# Exploring a minibinder against NusB

Our target is the bacterial transcription antitermination protein NusB: MGGTTRKNNPSKKRSWARRCAVQAIYEWQMTAQEPTLIINRFLANEDLNKADPDYFQELVHQIPIHIEAIDLALNPFLSRPLAQVDPVERAILRVGGYELIHCPTLAYRIIINEAVELAKLFGAEQGHRFINGVLDKLAHTVRPAEIKTRS

We start from this minibinder: RRRTLREFEERAERIIALLEKLGYKESDSHQLAISIPVLEAKRVSEEERDQPLSELEQRNVRRGMMFFLRMLRNSPKKRLPPDAFRALAREVR

Predicted structure:
């Protein structure tokens, strides 16, 4: 009998989906394999047990399609080209950038916090500060109304 | 001095050997292989293996190898024990 209990913590499942997506986008950056092939490998290996699988597939499918726009939006806030940014941090920026631009129902503070946590988990020392700085500046560009109401 | 691809390949091989002793399968090392392109590299000549990597290339390889180890440490399926993580991380340096 389904009571009033909601399914398990959907924001935690989305956090796991972002974690897996960073891994998949890193793989895409290094190999240029088709995103569908990468997605299918994650599904076949059961790597998504804790993750929202639909959100993972959205991220890995859509980020390469929108890559030119995502990179264009990020570039003004980088001191060097994205190709010279550490590949793990590059993947994190591309996931966070996609969410800021294409996921208006996600609050920008959630997006940035998730990216910073991924940078703490996987990035170099101080990489999370770099990620935070870049995505905060991007949020001011693409989410100005949301930022004003937060003051 | 700059390390060569061969030197990173040797360290990755030691990491893979240690992981196999811990019960990891060869498929579990997939992401380590893509961090160092030459691990799949029946395609890489002996001359290329001895080319010094640029400073940026070395940094990217080390960070990719550490990313792999951190993914294993935090894996929900088969978590890498802390002592094993530290031993493997020493090979990345």
């Amino acid at each position: 009998m389904g009571g009033t209990t909601r399914k398990n913590n959907p924001s935690k499942k989305r956090s796991w989906a972002r974690r897996c997506a960073v891994q998949a986008i890193y793989e895409w950056q290094m190999t240029a394999q088709e995103p569908t092939l990468i997605i299918n490998r994650f599904l076949a290996n059961e790597d998504l047990n804790k993750a929202d699988p639909d959100y993972f597939q959205e991220l890995v499918h859509q980020i390469p399609i929108h890559i030119e726009a995502i990179d264009l939006a990020l570039n003004p806030f980088l001191s060097r080209p994205l190709a010279q940014v550490d590949p793990v941090e590059r993947a994190i920026l591309r996931v966070g950038g996609y969410e800021l631009i294409h996921c208006p129902t996600l609050a920008y503070r959630i997006i940035i916090n998730e990216a910073v946590e991924l940078a703490k988990l996987f990035g170099a020392e101080q990489g999370h500060r770099f990620i935070n700085g870049v995505l905060d500046k991007l949020a001011h560009t693409v989410r100005p109304a949301e930022i004003k109401t937060r003051s | 001095r700059r390390r060569t691809l061969r030197e990173f390949e040797e360290r990755a091989e030691r990491i893979i050997a240690l992981l196999e002793k811990l019960g990891y399968k060869e498929s579990d090392s997939h992401q380590l292989a893509i961090s160092i392109p030459v691990l799949e590299a029946k395609r890489v000549s002996e001359e290329e293996r001895d080319q010094p990597l640029s400073e940026l290339e070395q940094r990217n390889v080390r960070r990719g190898m550490m990313f792999f180890l951190r993914m294993l440490r935090n894996s929900p399926k088969k978590r890498l024990p802390p002592d094993a993580f530290r031993a493997l991380a020493r090979e990345v340096r």

All structures and binding outcomes here are computed, and none has been tested by experiment.

## 1. Arg63 to His

Let's begin in the binder's fourth helix, with Arg63 to His. The arginine forms a salt bridge with target Asp86 and rests against Ala124.

Incorporating this mutation is predicted to boost affinity, so the candidate becomes our working design. Histidine hydrogen-bonds to NusB's Asp86 and the backbone of Phe122 and Ala124, while touching Val88 and Gly123. A compact ring with polar nitrogens probably fits here better than a long, charged chain.

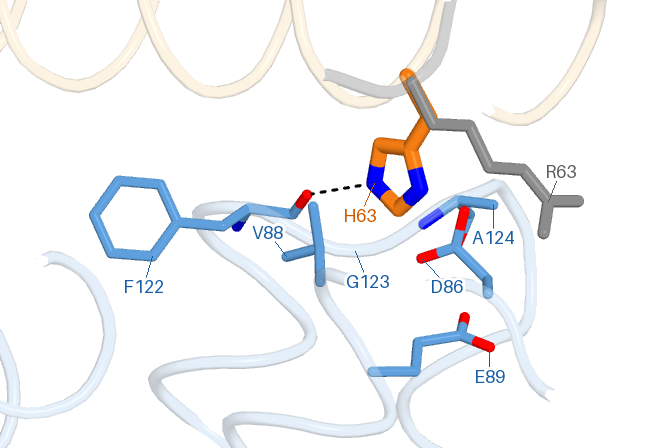
Arg63 to His, with the old side chain gray, the new one orange, and target residues including Asp86, Phe122 and Ala124 blue. Throughout, dashed lines are the polar contacts of just the one model drawn; the text follows the consensus of the predictions, so the two can differ.

## 2. Ser35 to Pro, Phe68 to Gln

Next we pair Ser35 to Pro, in helix 2, with Phe68 to Gln, in helix 4. The serine only grazes target Tyr26 and Met30, and the phenylalanine has no regular partner on NusB.

Introducing both is expected to raise binding, and we keep them. Proline settles against target Tyr26, and glutamine hydrogen-bonds to target Gln23. Either could explain the gain.

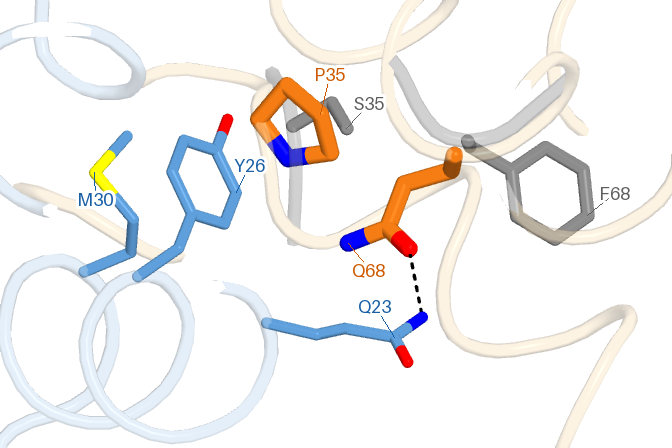
Ser35 to Pro and Phe68 to Gln, with target Gln23, Tyr26 and Met30.

## 3. Ile34 to Val, Met71 to Ala

Now we shorten two side chains: Ile34 to Val and Met71 to Ala. From helix 2, isoleucine covers NusB's Tyr26, Glu27, Met30 and Thr31. From helix 4, methionine reaches its Arg19, Gln23 and Phe122.

Against the working design, predicted binding is about equivalent, so neither mutation is adopted. Valine loses target Thr31 and alanine retains only Gln23, though new hydrogen bonds from binder Gln31 and Arg70 may compensate.

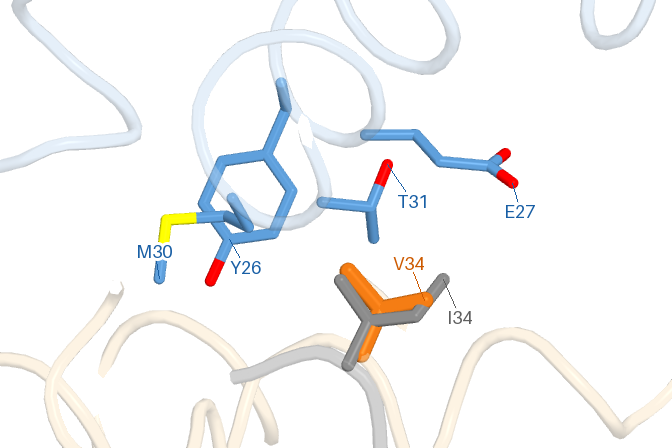
Ile34 to Val, with target Tyr26, Glu27, Met30 and Thr31.

## 4. Arg70 to Lys

What about Arg70 to Lys? This helix 4 arginine leans on target Phe122.

Bearing lysine, the binder is modelled to bind with much the same strength, and we stay with arginine. Lysine meets the same ring, suggesting that either residue's hydrocarbon stem can serve.

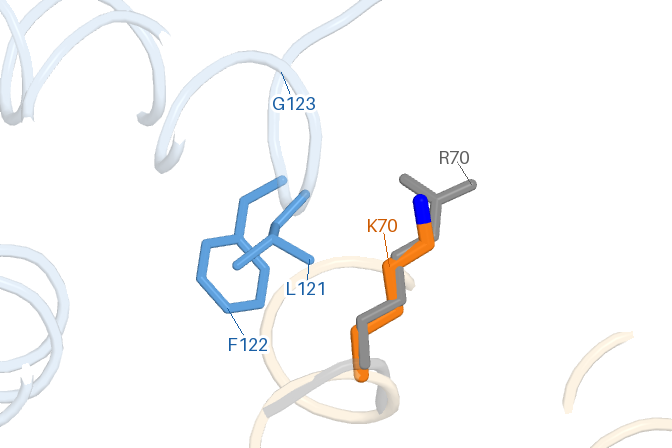
Arg70 to Lys, beside target Leu121, Phe122 and Gly123.

## 5. Pro35 to Arg, Phe67 to Tyr

This candidate combines Pro35 to Arg with Phe67 to Tyr. The proline touches target Tyr26, while the phenylalanine, in helix 4, nestles among NusB's Val22, Gln23, Tyr26, Val88 and Phe122.

Incorporating the pair reduces predicted affinity, so we set it aside. The binder shifts, arginine finds no lasting partner, and tyrosine hydrogen-bonds to target Gln23 but loses Val22. A hydroxyl may sit awkwardly in this largely nonpolar pocket, although removing proline could also be responsible.

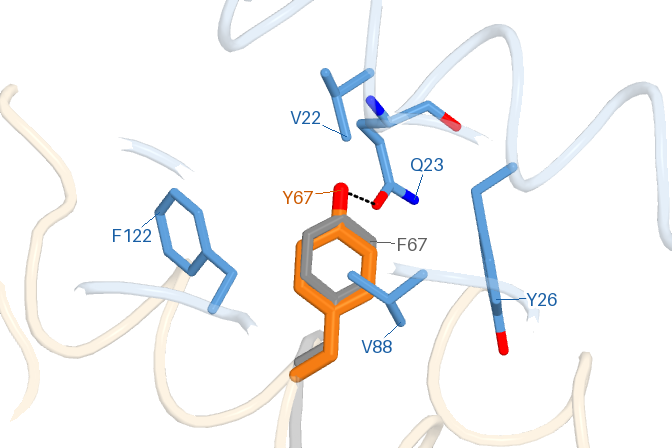
Phe67 to Tyr, among target Val22, Gln23, Tyr26, Val88 and Phe122.

## 6. Asn60 to Leu, Gly64 to Leu

Along helix 4, we have Asn60 to Leu and Gly64 to Leu. The asparagine lies against target Pro87, and the glycine just brushes target Tyr26 and Val88.

Introducing these leucines is predicted to lower binding sharply, and we drop them. The binder can no longer be placed reliably, so its new contacts are unknown. One possibility is that leucine needs room that glycine's position doesn't offer.

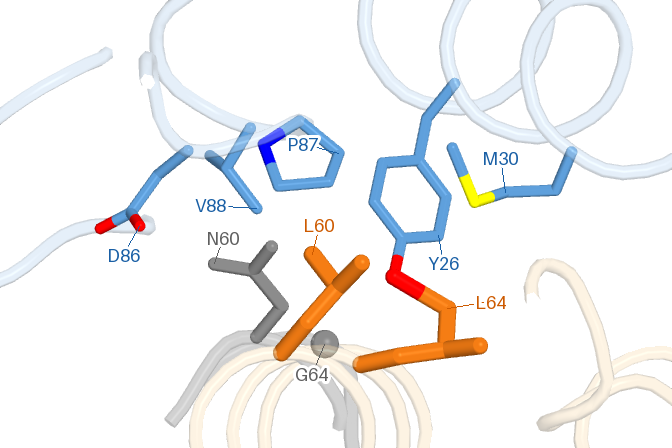
Asn60 to Leu and Gly64 to Leu, with target Tyr26, Pro87 and Val88.

## 7. Phe67 to Gly, Met71 to Phe

Consider Phe67 to Gly with Met71 to Phe, which moves an aromatic ring one turn along helix 4. Both original residues touch target Gln23 and Phe122.

Compared with the working design, this candidate is computed to be far worse and goes no further. No dependable binding arrangement emerges. Glycine presumably empties the pocket, and the relocated ring apparently cannot make up for it.

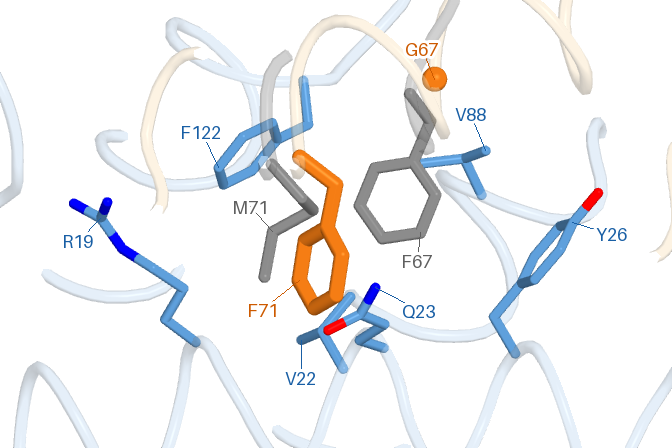
Phe67 to Gly and Met71 to Phe, overlaid on the earlier design's pose, with target Arg19, Gln23, Tyr26 and Phe122.

## 8. Arg11 to Lys, Ile34 to Val

Ile34 to Val returns, now with Arg11 to Lys. The isoleucine spans NusB's Tyr26, Glu27, Met30 and Thr31, while the arginine, in helix 1, makes no sustained contact.

Bearing these substitutions, the binder is predicted to bind more strongly, and both carry forward. Valine keeps isoleucine's partners, and Lys11 stays off the interface. Elsewhere, binder Lys78 gains a salt bridge to target Asp47 and a hydrogen bond to the backbone of target Asn45. Contacts at the mutated positions don't explain the improvement.

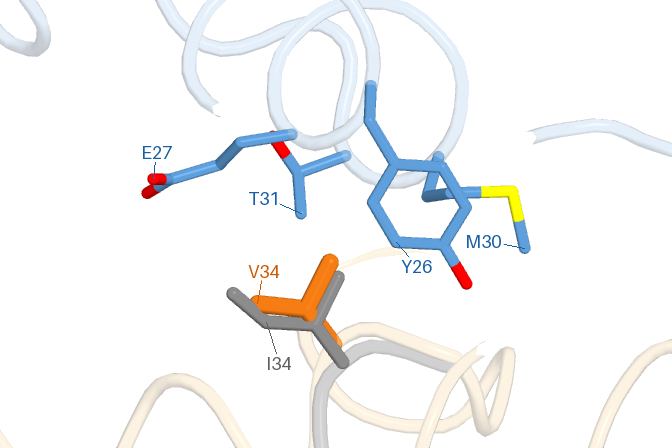
Ile34 to Val, beside target Tyr26, Glu27, Met30 and Thr31.

## 9. Asn60 to Gly

Now take Asn60 to Gly alone, at the position resting on target Pro87.

Incorporating glycine is expected to reduce affinity greatly, so asparagine stays. Glycine loses the proline contact and merely skims target Asp86. A side chain seems to be needed here, and glycine may also loosen the helix.

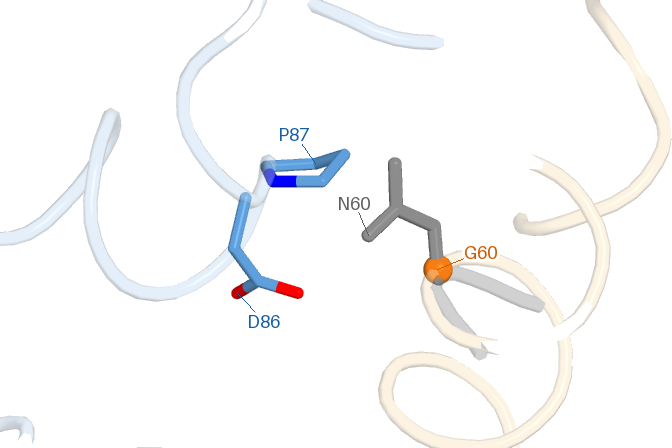
Asn60 to Gly, with target Asp86 and Pro87.

## 10. Asn60 to Asp

With Asn60 to Asp, the amide beside target Pro87 becomes a similarly shaped carboxylate.

Introducing aspartate lowers predicted binding steeply, and the working design stands. The Pro87 contact survives, but a negative charge now sits near target Asp86. Since the shape hardly changes, repulsion is the likely cause.

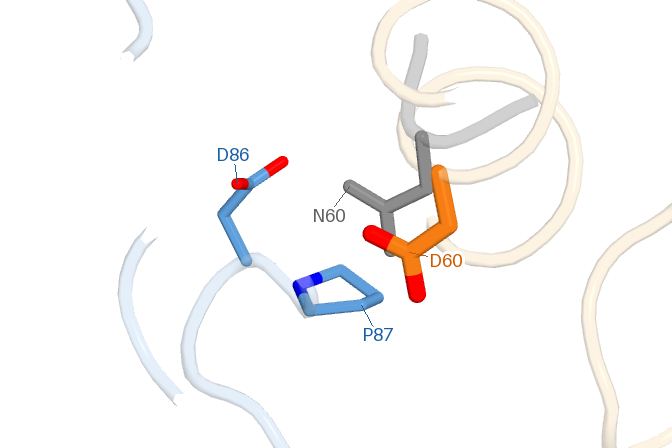
Asn60 to Asp, with target Asp86 and Pro87.

## 11. Leu56 to Arg, Lys77 to Ser

Next come Leu56 to Arg, in helix 4, and Lys77 to Ser, in the following loop. The leucine has no consistent target contact, and the lysine forms a salt bridge with target Glu46.

Relative to the working design, the prediction is better, so we adopt both. Arginine reaches target Gln84, and serine hydrogen-bonds to target Asp47. Binder Pro37 and Val38 also engage target Thr31 and Met30, respectively. The benefit may be spread across these sites.

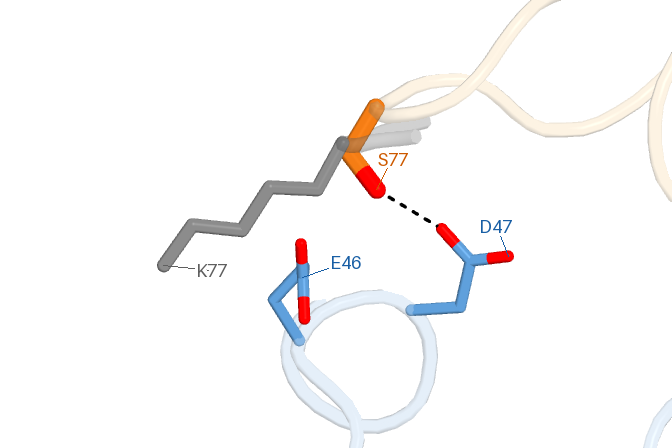
Lys77 to Ser, with target Glu46 and Asp47.

## 12. Arg49 to Lys, Asn60 to Asp

Here Arg49 to Lys accompanies Asn60 to Asp. The arginine, in helix 3, has no stable hold on NusB, while the asparagine still meets target Pro87.

Bearing both, the binder is modelled to bind far less strongly, and we keep neither. Lysine remains unengaged, and aspartate again lies near target Asp86. Given its effect alone, aspartate is probably responsible.

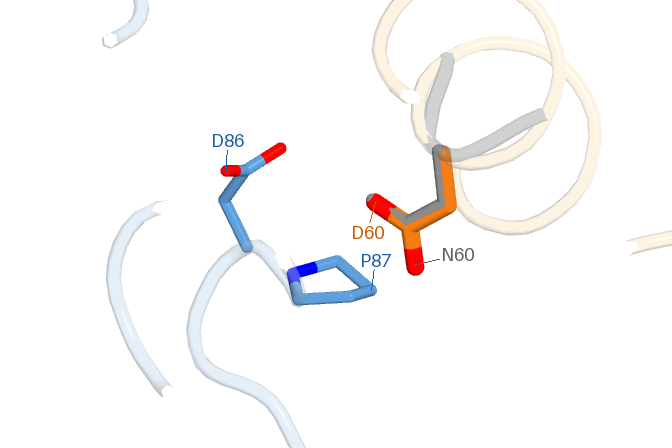
Asn60 to Asp, beside target Asp86 and Pro87.

## 13. Arg70 to Asp, Ser77 to Asp

This candidate carries Arg70 to Asp and Ser77 to Asp. The arginine contacts target Phe122, and the serine hydrogen-bonds to target Asp47.

Incorporating them is predicted to reduce affinity, so we leave them out. Binder Asp70 still touches Phe122, but Asp77 only grazes target Asn49, and binder Ser75 and Lys78 lose hydrogen bonds. An acid may be unwelcome near NusB's Glu46 and Asp47, though we can't separate the two mutations.

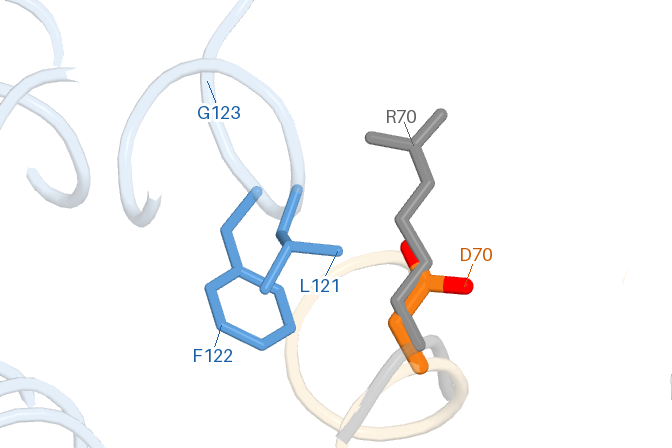
Arg70 to Asp, with target Leu121, Phe122 and Gly123.

## 14. His63 to Arg, Met71 to Ala

Now we combine His63 to Arg with Met71 to Ala. Histidine hydrogen-bonds to NusB's Asp86 and Phe122 backbone, while methionine lies across its Arg19, Gln23 and Phe122.

Introducing the pair is expected to lower binding substantially, and it is discarded. Arginine restores the salt bridge but gives up the backbone bond and surrounding packing. Alanine reaches only target Gln23. This fits the earlier preference for histidine, although losing methionine may add to the cost.

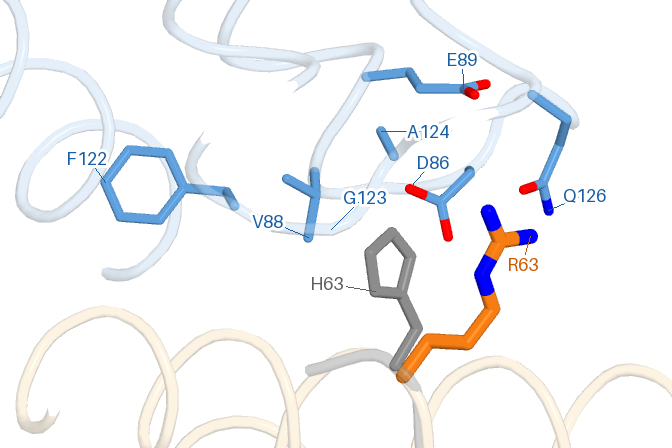
His63 to Arg, with target Asp86, Val88, Phe122, Gly123 and Ala124.

## 15. Pro37 to Ala, Val38 to Ser

Back in helix 2, we have Pro37 to Ala and Val38 to Ser. Proline touches target Thr31, and valine rests on target Met30, with a hydrogen bond between their backbones.

Set against the working design, this candidate has better predicted binding and takes its place. Serine preserves the Met30 interactions, while alanine makes only glancing contact. Binder Ser77 picks up target Glu46, but the local contacts offer no clear explanation.

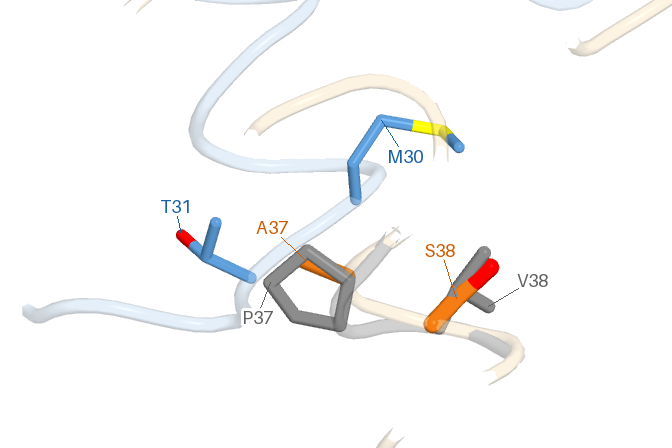
Pro37 to Ala and Val38 to Ser, with target Met30 and Thr31.

## 16. Val34 to Ile, Phe67 to Asp

Take Val34 to Ile with Phe67 to Asp. Valine contacts NusB's Tyr26, Glu27 and Met30, and phenylalanine occupies the pocket lined by its Val22, Val88 and Phe122.

Bearing these mutations, the binder is predicted to bind much more weakly, so we pass on them. Its placement is too uncertain to assign contacts. Putting a charge into a nonpolar pocket is the likelier problem, since earlier designs accommodate isoleucine.

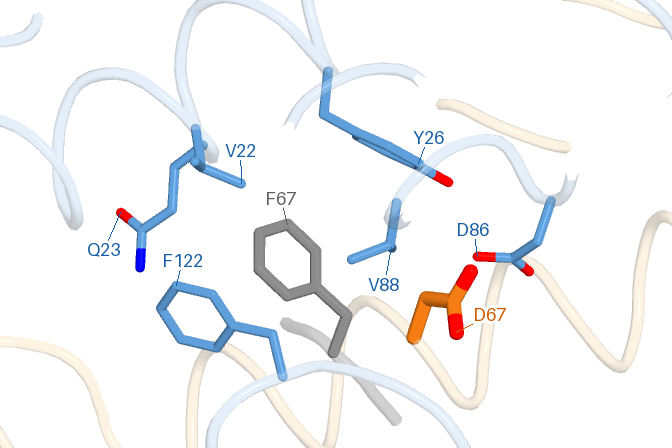
Phe67 to Asp, among target Val22, Tyr26, Val88 and Phe122.

## 17. Pro35 to Leu, Phe67 to Trp

What happens with Pro35 to Leu and Phe67 to Trp? Both original residues touch target Tyr26, with phenylalanine also reaching the rest of its pocket.

Incorporating these larger residues greatly reduces computed affinity, and the working design is unchanged. Leucine scarcely reaches NusB, tryptophan misses target Val22, and binder Gln68 loses its hydrogen bond to target Gln23. The bigger ring may not seat fully, though the proline replacement could contribute.

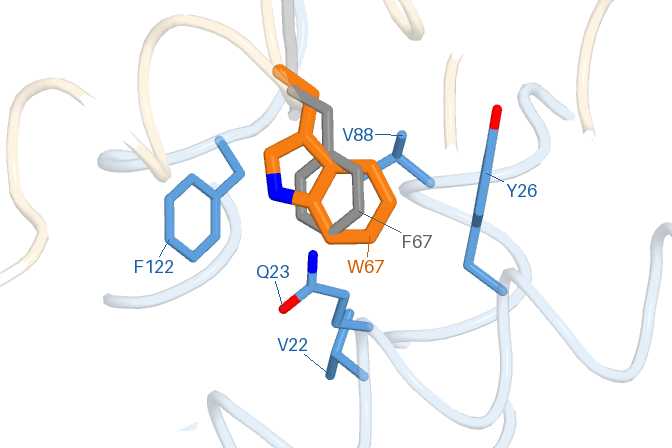
Phe67 to Trp, among target Val22, Gln23, Tyr26, Val88 and Phe122.

## What NusB asks of a binder

Our best design is candidate 15, confidently modelled and predicted to bind far better than the starting one: RRRTLREFEEKAERIIALLEKLGYKESDSHQLAVPIASLEAKRVSEEERDQPLSEREQRNVRHGMMFQLRMLRNSPSKRLPPDAFRALAREVR

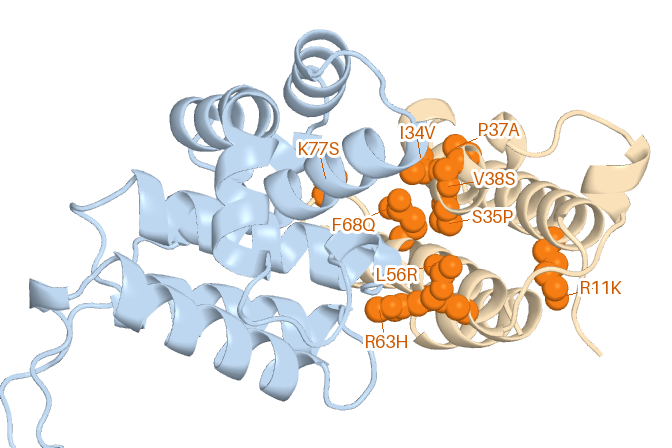
The final complex, with NusB pale blue, the binder pale orange, and side chains that differ from the start as orange spheres.

So what do the predictions favor? On binder helix 4, they favor Phe67 in the pocket formed by target Val22, Gln23, Tyr26, Val88 and Phe122. Every candidate replacing it fares worse, though each carries a second mutation. They also favor a neutral Asn60 against target Pro87, and a compact, hydrogen-bonding His63 between target Asp86 and the backbone around Phe122. Binder Gln68 and Met71 add polar and nonpolar contact with target Gln23, and position 70 accepts arginine or lysine.

On helix 2, the preferred design uses compact residues, Val34, Pro35, Ala37 and Ser38, along the target helix bearing Tyr26 and Met30. In the binder's loop, Ser75 and Ser77 offer neutral hydrogen-bonding groups to target Asp47, while Pro76 rests on target Trp16. Several of these residues arrive in pairs, so their individual worth is uncertain.

Above all, the predictions advise against acid or glycine at binder position 60, and against emptying, charging or overfilling the Phe67 pocket. More tentatively, they discourage bulk at position 64 and acids at 70 and 77.